# Designing a minibinder against a bacterial NTF2 family protein

The surface this binder covers is made of several strands, one face of a helix and nearby loops, and it mixes aromatic and aliphatic side chains with charged ones. It belongs to a bacterial nuclear transport factor 2 (NTF2) family protein.

Target sequence: MSQQQNPDETADRLAIMDKIYRYCRSVDRLDVPVGHSVFHEDSHADFGASYVGTGRGWIDFICEEHKRFLHHSHQVTNVIIELDGDKAGSESYVFATLQRQDGDKVLQHEFWARYIDSWSKRNGDWAVDRRECIVDYGVIREVDVLPGDPRSRRDHSDPSYAVLKGK

Starting binder, a helical design of 81 residues: GREKEREAERALARLDRKLREYARVVGDERAERQARFNTELLIGAGKDSDDLDEYIEVIEDAADRVENLIERARREARRRQ

Here is the predicted structure of the unmutated complex.
Amino acid sequence: MSQQQNPDETADRLAIMDKIYRYCRSVDRLDVPVGHSVFHEDSHADFGASYVGTGRGWIDFICEEHKRFLHHSHQVTNVIIELDGDKAGSESYVFATLQRQDGDKVLQHEFWARYIDSWSKRNGDWAVDRRECIVDYGVIREVDVLPGDPRSRRDHSDPSYAVLKGK
Amino acid sequence: GREKEREAERALARLDRKLREYARVVGDERAERQARFNTELLIGAGKDSDDLDEYIEVIEDAADRVENLIERARREARRRQ
Repeated sequence: MSQQQNPDETADRLAIMDKIYRYCRSVDRLDVPVGHSVFHEDSHADFGASYVGTGRGWIDFICEEHKRFLHHSHQVTNVIIELDGDKAGSESYVFATLQRQDGDKVLQHEFWARYIDSWSKRNGDWAVDRRECIVDYGVIREVDVLPGDPRSRRDHSDPSYAVLKGK
Repeated sequence: GREKEREAERALARLDRKLREYARVVGDERAERQARFNTELLIGAGKDSDDLDEYIEVIEDAADRVENLIERARREARRRQ
């Protein structure tokens, strides 16, 4: 088996990293087309009790569900990628926070999870073939919510779209 | 109204029974706690909705997804004997 590194390995890693970040952006901005681009049409997503189905079906489901939260943020770190030609595996650590109204209180759900992904490059495009989401642990806490900048939007009026024009 | 509130309570009770059943089938109480954490997130977001029909639907959908997990776990257990 050849281990020859070709110049495109850096590009492949960056493309995969970009898709991992675009997933988080998709859910946080409720941008379904961006989320669909992260998953192949025939992909699989296993989020346990939350959802099992296609990756694009997960995007449809979870973006709709996120409309019920006041605020939410998904952040990834500790990404490890292993390339094998036009296939890859990755593990990403995810810290997610979601705030929901509960009577007079706001509850913040926080969870530490990992996305365990298999990838393939098809027609020059890297996307996820299978994602498993493993929640390692989480907490629920009552919080005081300070108002965010009113320009923060979960649609295309968000200021990020002025500088991220293709996505 | 009050009838929809009782319907929501019945839906929550069904979900609770399914979560407990899931742990029994898997043989691991951590399965229940993790699934409950996930389902509480999704259904909790609908708890203060002005639309009780939507809240009930979210709860029933969660119970159906847990039932699918139970069926998967039972198939895996039968394959092992």

All structures and outcomes here are computed, so each verdict reflects a structure prediction and no binding experiment. Each mutant is built on the best design so far and compared with it. Mutations always refer to the binder, and the starting design has no reliably predicted position on the target.

## 1. F37W/R65K

Predicted binding is reduced. The mutations enlarge an aromatic ring on binder helix 2 and swap one positive side chain for another on helix 3. Neither design docks convincingly, so no contacts explain the difference.

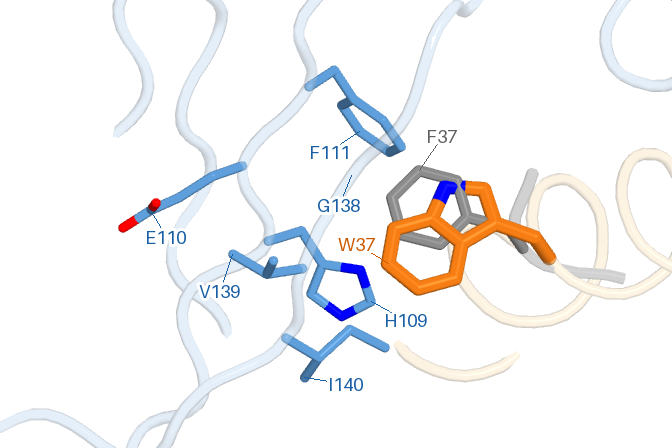
F37W with target H109, F111, G138 and I140; close-ups show old side chains in gray, new ones in orange and target residues in blue. Each close-up shows one of several predicted models, with close polar atoms joined by dashes; some don't hold up in repeat predictions, and the text doesn't count them.

## 2. R65E/L69I

This mutant comes out behind in the prediction. On helix 3, it reverses a charge and moves a side-chain branch closer to the backbone. The binder's placement remains uncertain, and so does the cause.

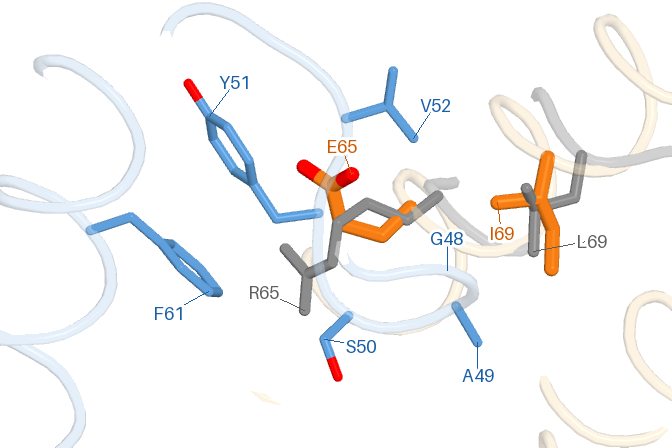
R65E/L69I with target G48 through V52 and F61.

## 3. E54K/R65P

Predicted affinity falls. Proline removes a backbone hydrogen-bond donor and may disturb helix 3, but with no dependable complex, its effect cannot be separated from the charge reversal at 54.

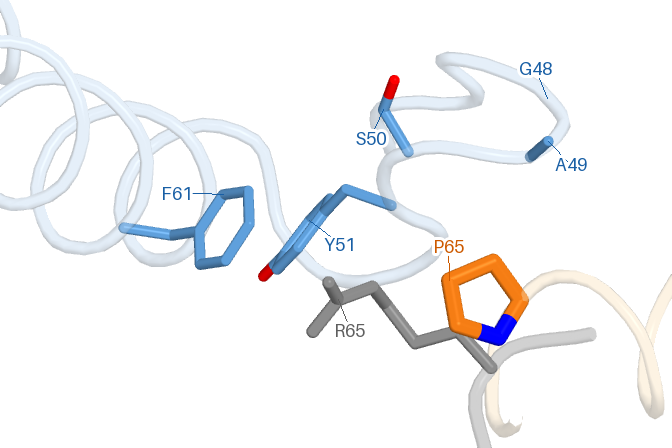
R65P with target G48 through Y51 and F61.

## 4. A35H/R65M

The modelled interaction gets weaker. Histidine adds bulk to helix 2, while methionine removes a charge from helix 3. Again there is no trustworthy interface to interpret.

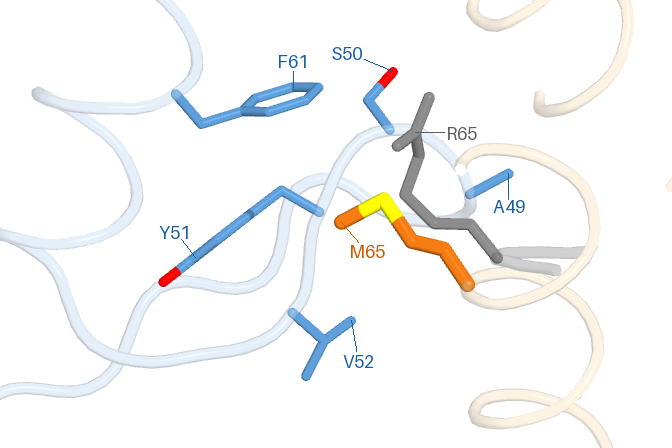
R65M with target A49 through V52 and F61.

## 5. K47I/L69M

This is expected to be a weaker binder. Making the end of helix 2 more hydrophobic and position 69 more flexible still leaves the docking unresolved. The starting design stays the best so far.

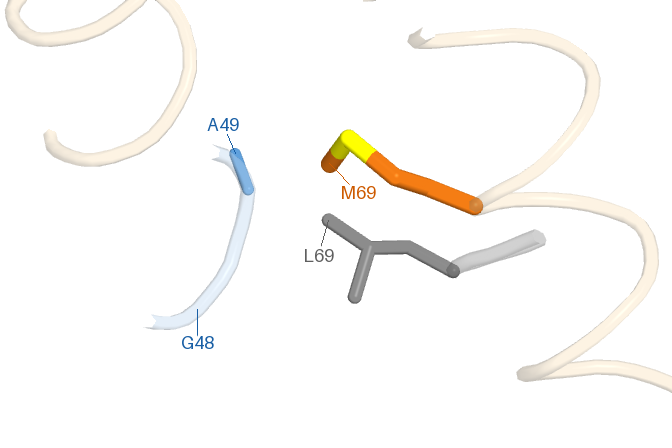
L69M with target G48 and A49.

## 6. Q34T/N38Q

Predicted binding is greatly improved, and the binder now takes up a well-defined position. On helix 2, T34 rests against target V135. Q38 contacts target A49 and V135 and hydrogen-bonds to the target backbone at F47 and A49.

Glutamine is one methylene longer than asparagine, which may let its amide reach that backbone, while threonine offers valine a compact, partly nonpolar neighbour. Neither mutation is tested alone, so they share the credit. Both are carried forward.

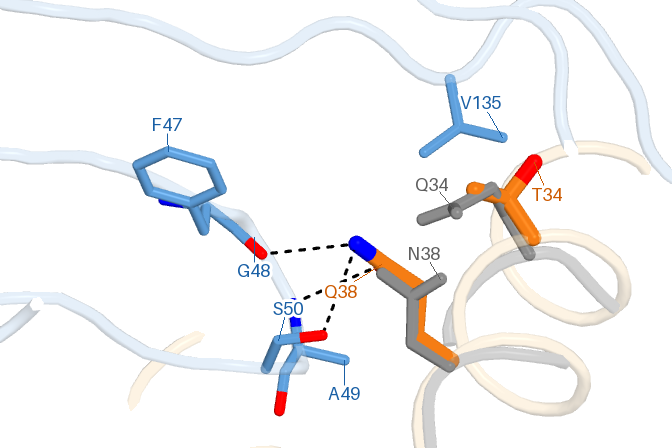
Q34T/N38Q with target F47, G48, A49, S50 and V135.

## 7. F37D/L41W

The pair lowers predicted affinity, and the defined binding mode disappears. Beforehand, binder F37 lies against target F111, G138 and I140, and binder L41 against target F69, L98 and H109. Aspartate plausibly suits that nonpolar patch poorly, and tryptophan may be too large for its site. Both mutations are dropped.

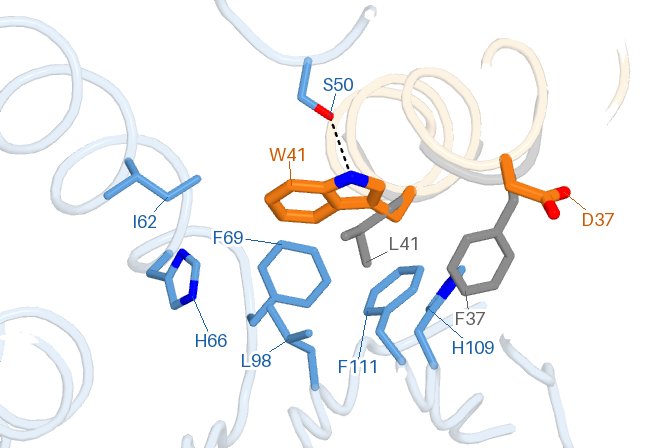
F37D/L41W with target F69, L98, H109 and F111 among the residues drawn.

## 8. L41T/E54D

The modelled interaction gets much stronger. T41 keeps leucine's contacts with target F69 and H109, trades L98 for F111, and adds a hydrogen bond to H109. On helix 3, D54 preserves the salt bridge that glutamate makes with target R68. Binder R65 also gains a contact with target F61.

A small side chain with both a methyl and a hydroxyl seems well suited to aromatic surroundings that include a histidine, though the shorter acid at 54 may contribute too. This becomes the best design so far.

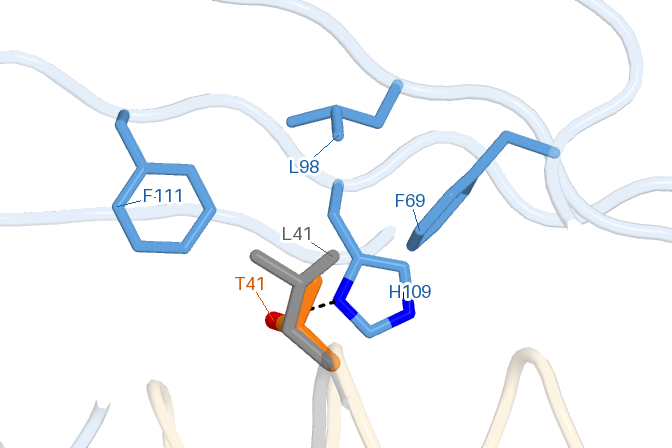
L41T with target F69, L98, H109 and F111.

## 9. F37M/R65Q

Predicted binding is reduced. M37 keeps target F111 and G138 but loses V135 and I140, which phenylalanine reaches. Binder R65 hydrogen-bonds to the target backbone at A49 and S50 and touches F61, whereas Q65 bonds to the backbone of G48 and lies against A49 and Y51. The new contacts apparently do not make up for the lost ones.

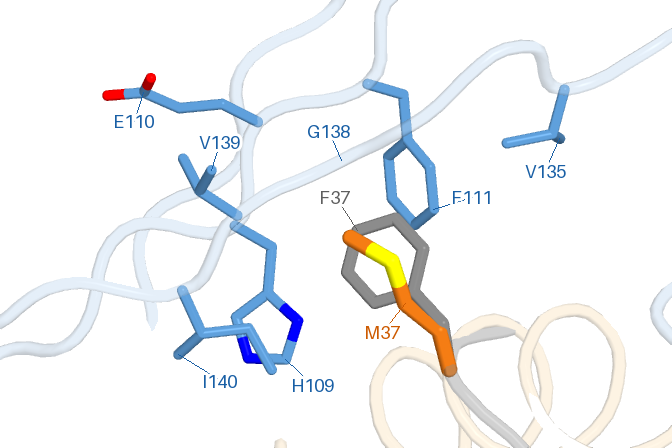
F37M with target F111, V135, G138, I140 and their neighbours.

## 10. F37I/L69I

This mutant falls far behind in the prediction. Of phenylalanine's partners, I37 retains only target F111, while binder I69 meets target G48 and A49 just as leucine does. Poorer coverage at 37 is the visible change, although isoleucine's lower helix propensity could matter at either position.

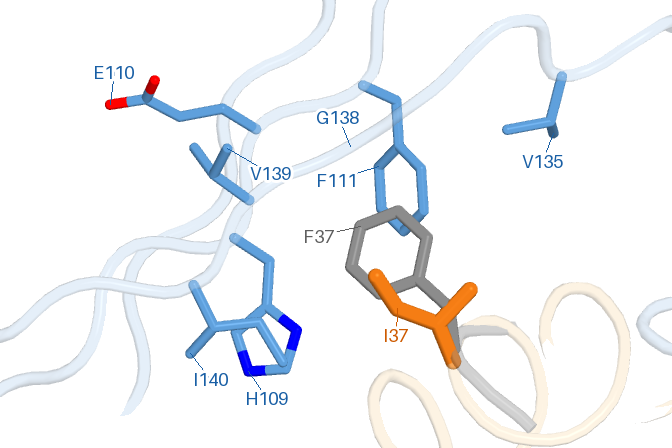
F37I with target F111, V135, G138, I140 and their neighbours.

## 11. F37G/L69Q

Predicted affinity falls sharply, and the binder can no longer be placed reliably. Glycine removes the ring covering the patch around target F111, and glutamine brings a polar amide to where leucine meets target G48 and A49. Nonpolar packing probably suffers on both helices.

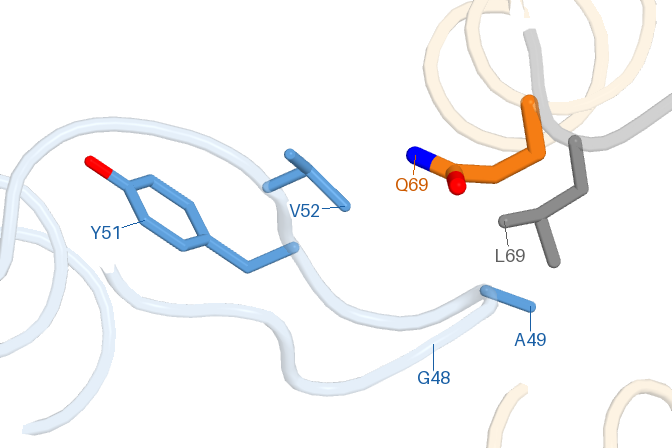
L69Q with target G48, A49, Y51 and V52.

## 12. A23G/G46T

This is expected to be a stronger binder. On helix 2, G46 only grazes target R68, whereas T46 sits against it, presumably using the arginine's long side chain as a packing surface. Position 23, on helix 1, makes no consistent target contact before or after, and binder R65 loses its contact with target F61.

T46 is the more direct explanation, but an indirect effect of G23 cannot be excluded. Both are kept.

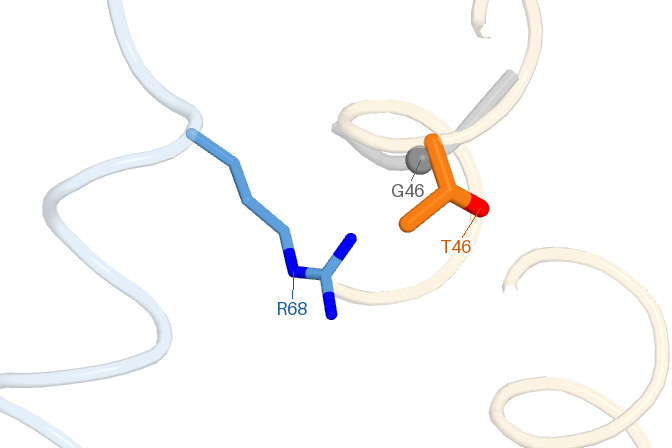
G46T with target R68.

## 13. T39F/G44Y

The modelled interaction gets much weaker, leaving no convincing docked arrangement. In the best design so far, binder T39 just brushes target A49, and the backbone of binder G44 hydrogen-bonds to target R100. Large rings at these helix 2 positions may keep the helix from approaching closely, though either could be responsible.

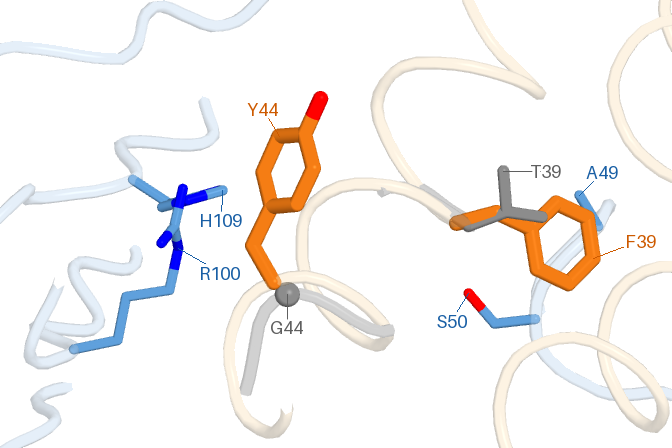
T39F/G44Y with target A49, S50, R100 and H109.

## 14. R65L/L69V

Predicted binding is greatly reduced. L65 still touches target S50, but its side chain cannot make arginine's hydrogen bonds to the backbone of A49 and S50. The smaller V69 stays against target G48 and A49, while binder L42 loses contact with target E65. The missing hydrogen bonds are a likely cost, perhaps compounded by looser packing.

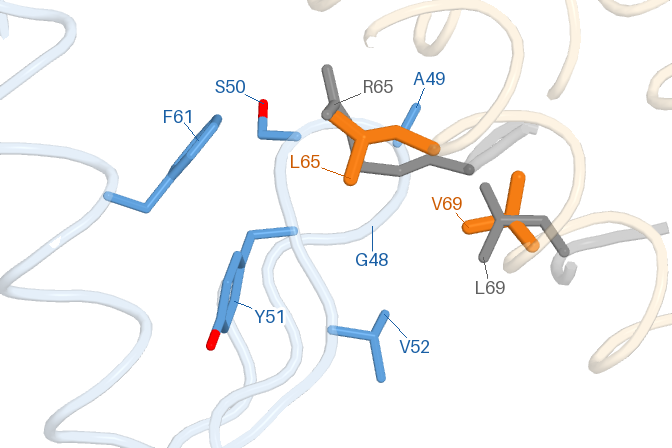
R65L/L69V with target G48 through V52 and F61.

## 15. F37L/E40Y

The mutant comes out behind in the prediction. L37 meets the same target residues as phenylalanine does at this stage: F111, G138 and I140. Binder E40 skims target R100, H109 and I140, while Y40 skims only H109, and binder R65 regains target F61.

These contacts do not clearly explain the result. Leucine may fill the patch less fully, or the acid near target R100 may be missed.

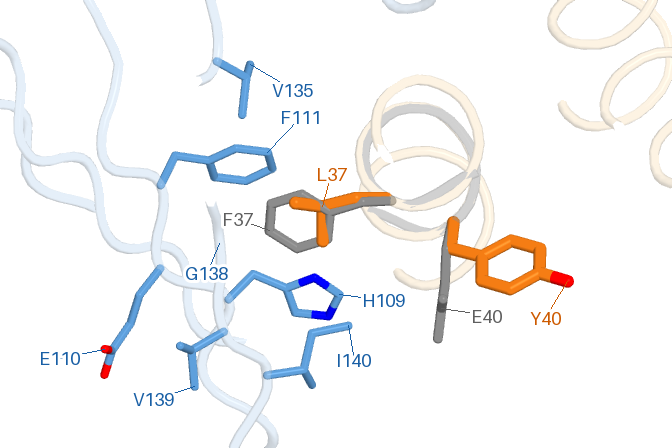
F37L/E40Y with target H109, F111, G138, I140 and their neighbours.

## 16. L42F/V58D

Predicted affinity falls. On helix 2, L42 contacts target S50, F61 and E65. F42 keeps E65 but shifts toward target I62, H66 and F69, and binder F37 picks up target H109. On helix 3, V58 only grazes target R68, whereas D58 forms a salt bridge with it but also sits near the negative target E65.

Repulsion may offset the new salt bridge, or the larger ring may fit less well. Neither mutation is kept.

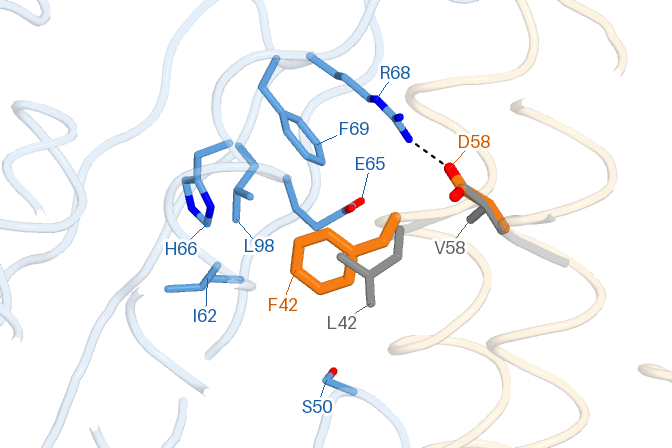
L42F/V58D with target S50, I62, E65, H66, R68 and F69.

## What this target wants from a binder

The best design overall is mutant 12, which carries A23G/Q34T/N38Q/L41T/G46T/E54D. It has a confidently modelled interface and is predicted to bind far better than the start.

Final sequence: GREKEREAERALARLDRKLREYGRVVGDERAERTARFQTETLIGATKDSDDLDDYIEVIEDAADRVENLIERARREARRRQ

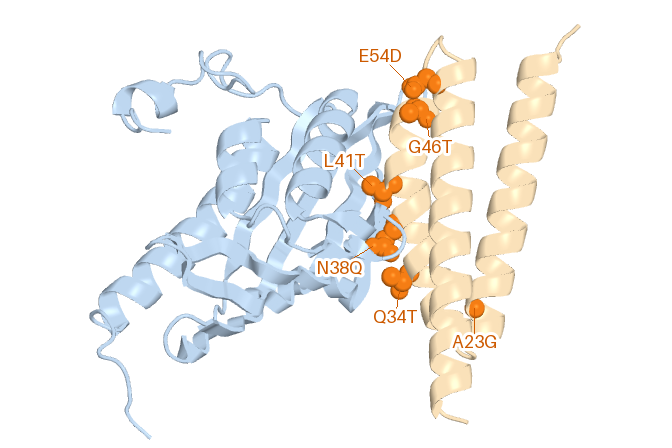
The final complex, with the target in pale blue, the binder in pale orange and side chains that differ from the start as orange spheres.

The predictions favor an interface centred on binder helix 2. They support a compact threonine at 34 against target V135, a glutamine at 38 that reaches the target backbone at F47 and A49, and a small hydrogen-bonding threonine at 41 beside target H109. Phenylalanine at 37 covers target F111, G138 and I140, and leucine at 42 lies against target F61. Further along, binder G44 bonds to target R100 through its backbone, binder A45 and T46 pack against target R68, and binder K47 pairs with target D102.

On helix 3, the favored residues are aspartate at 54 for target R68, arginine at 65 for the target backbone at A49 and S50, and leucine at 69 over target G48 and A49. Binder R72 adds a salt bridge to target D46.

The predictions argue against replacing binder F37, R65 or L69, placing large rings at 39, 41, 42 or 44, and adding an acid near target E65. Every mutant changes two positions, so these preferences are inferred from pairs and remain less certain for any single residue.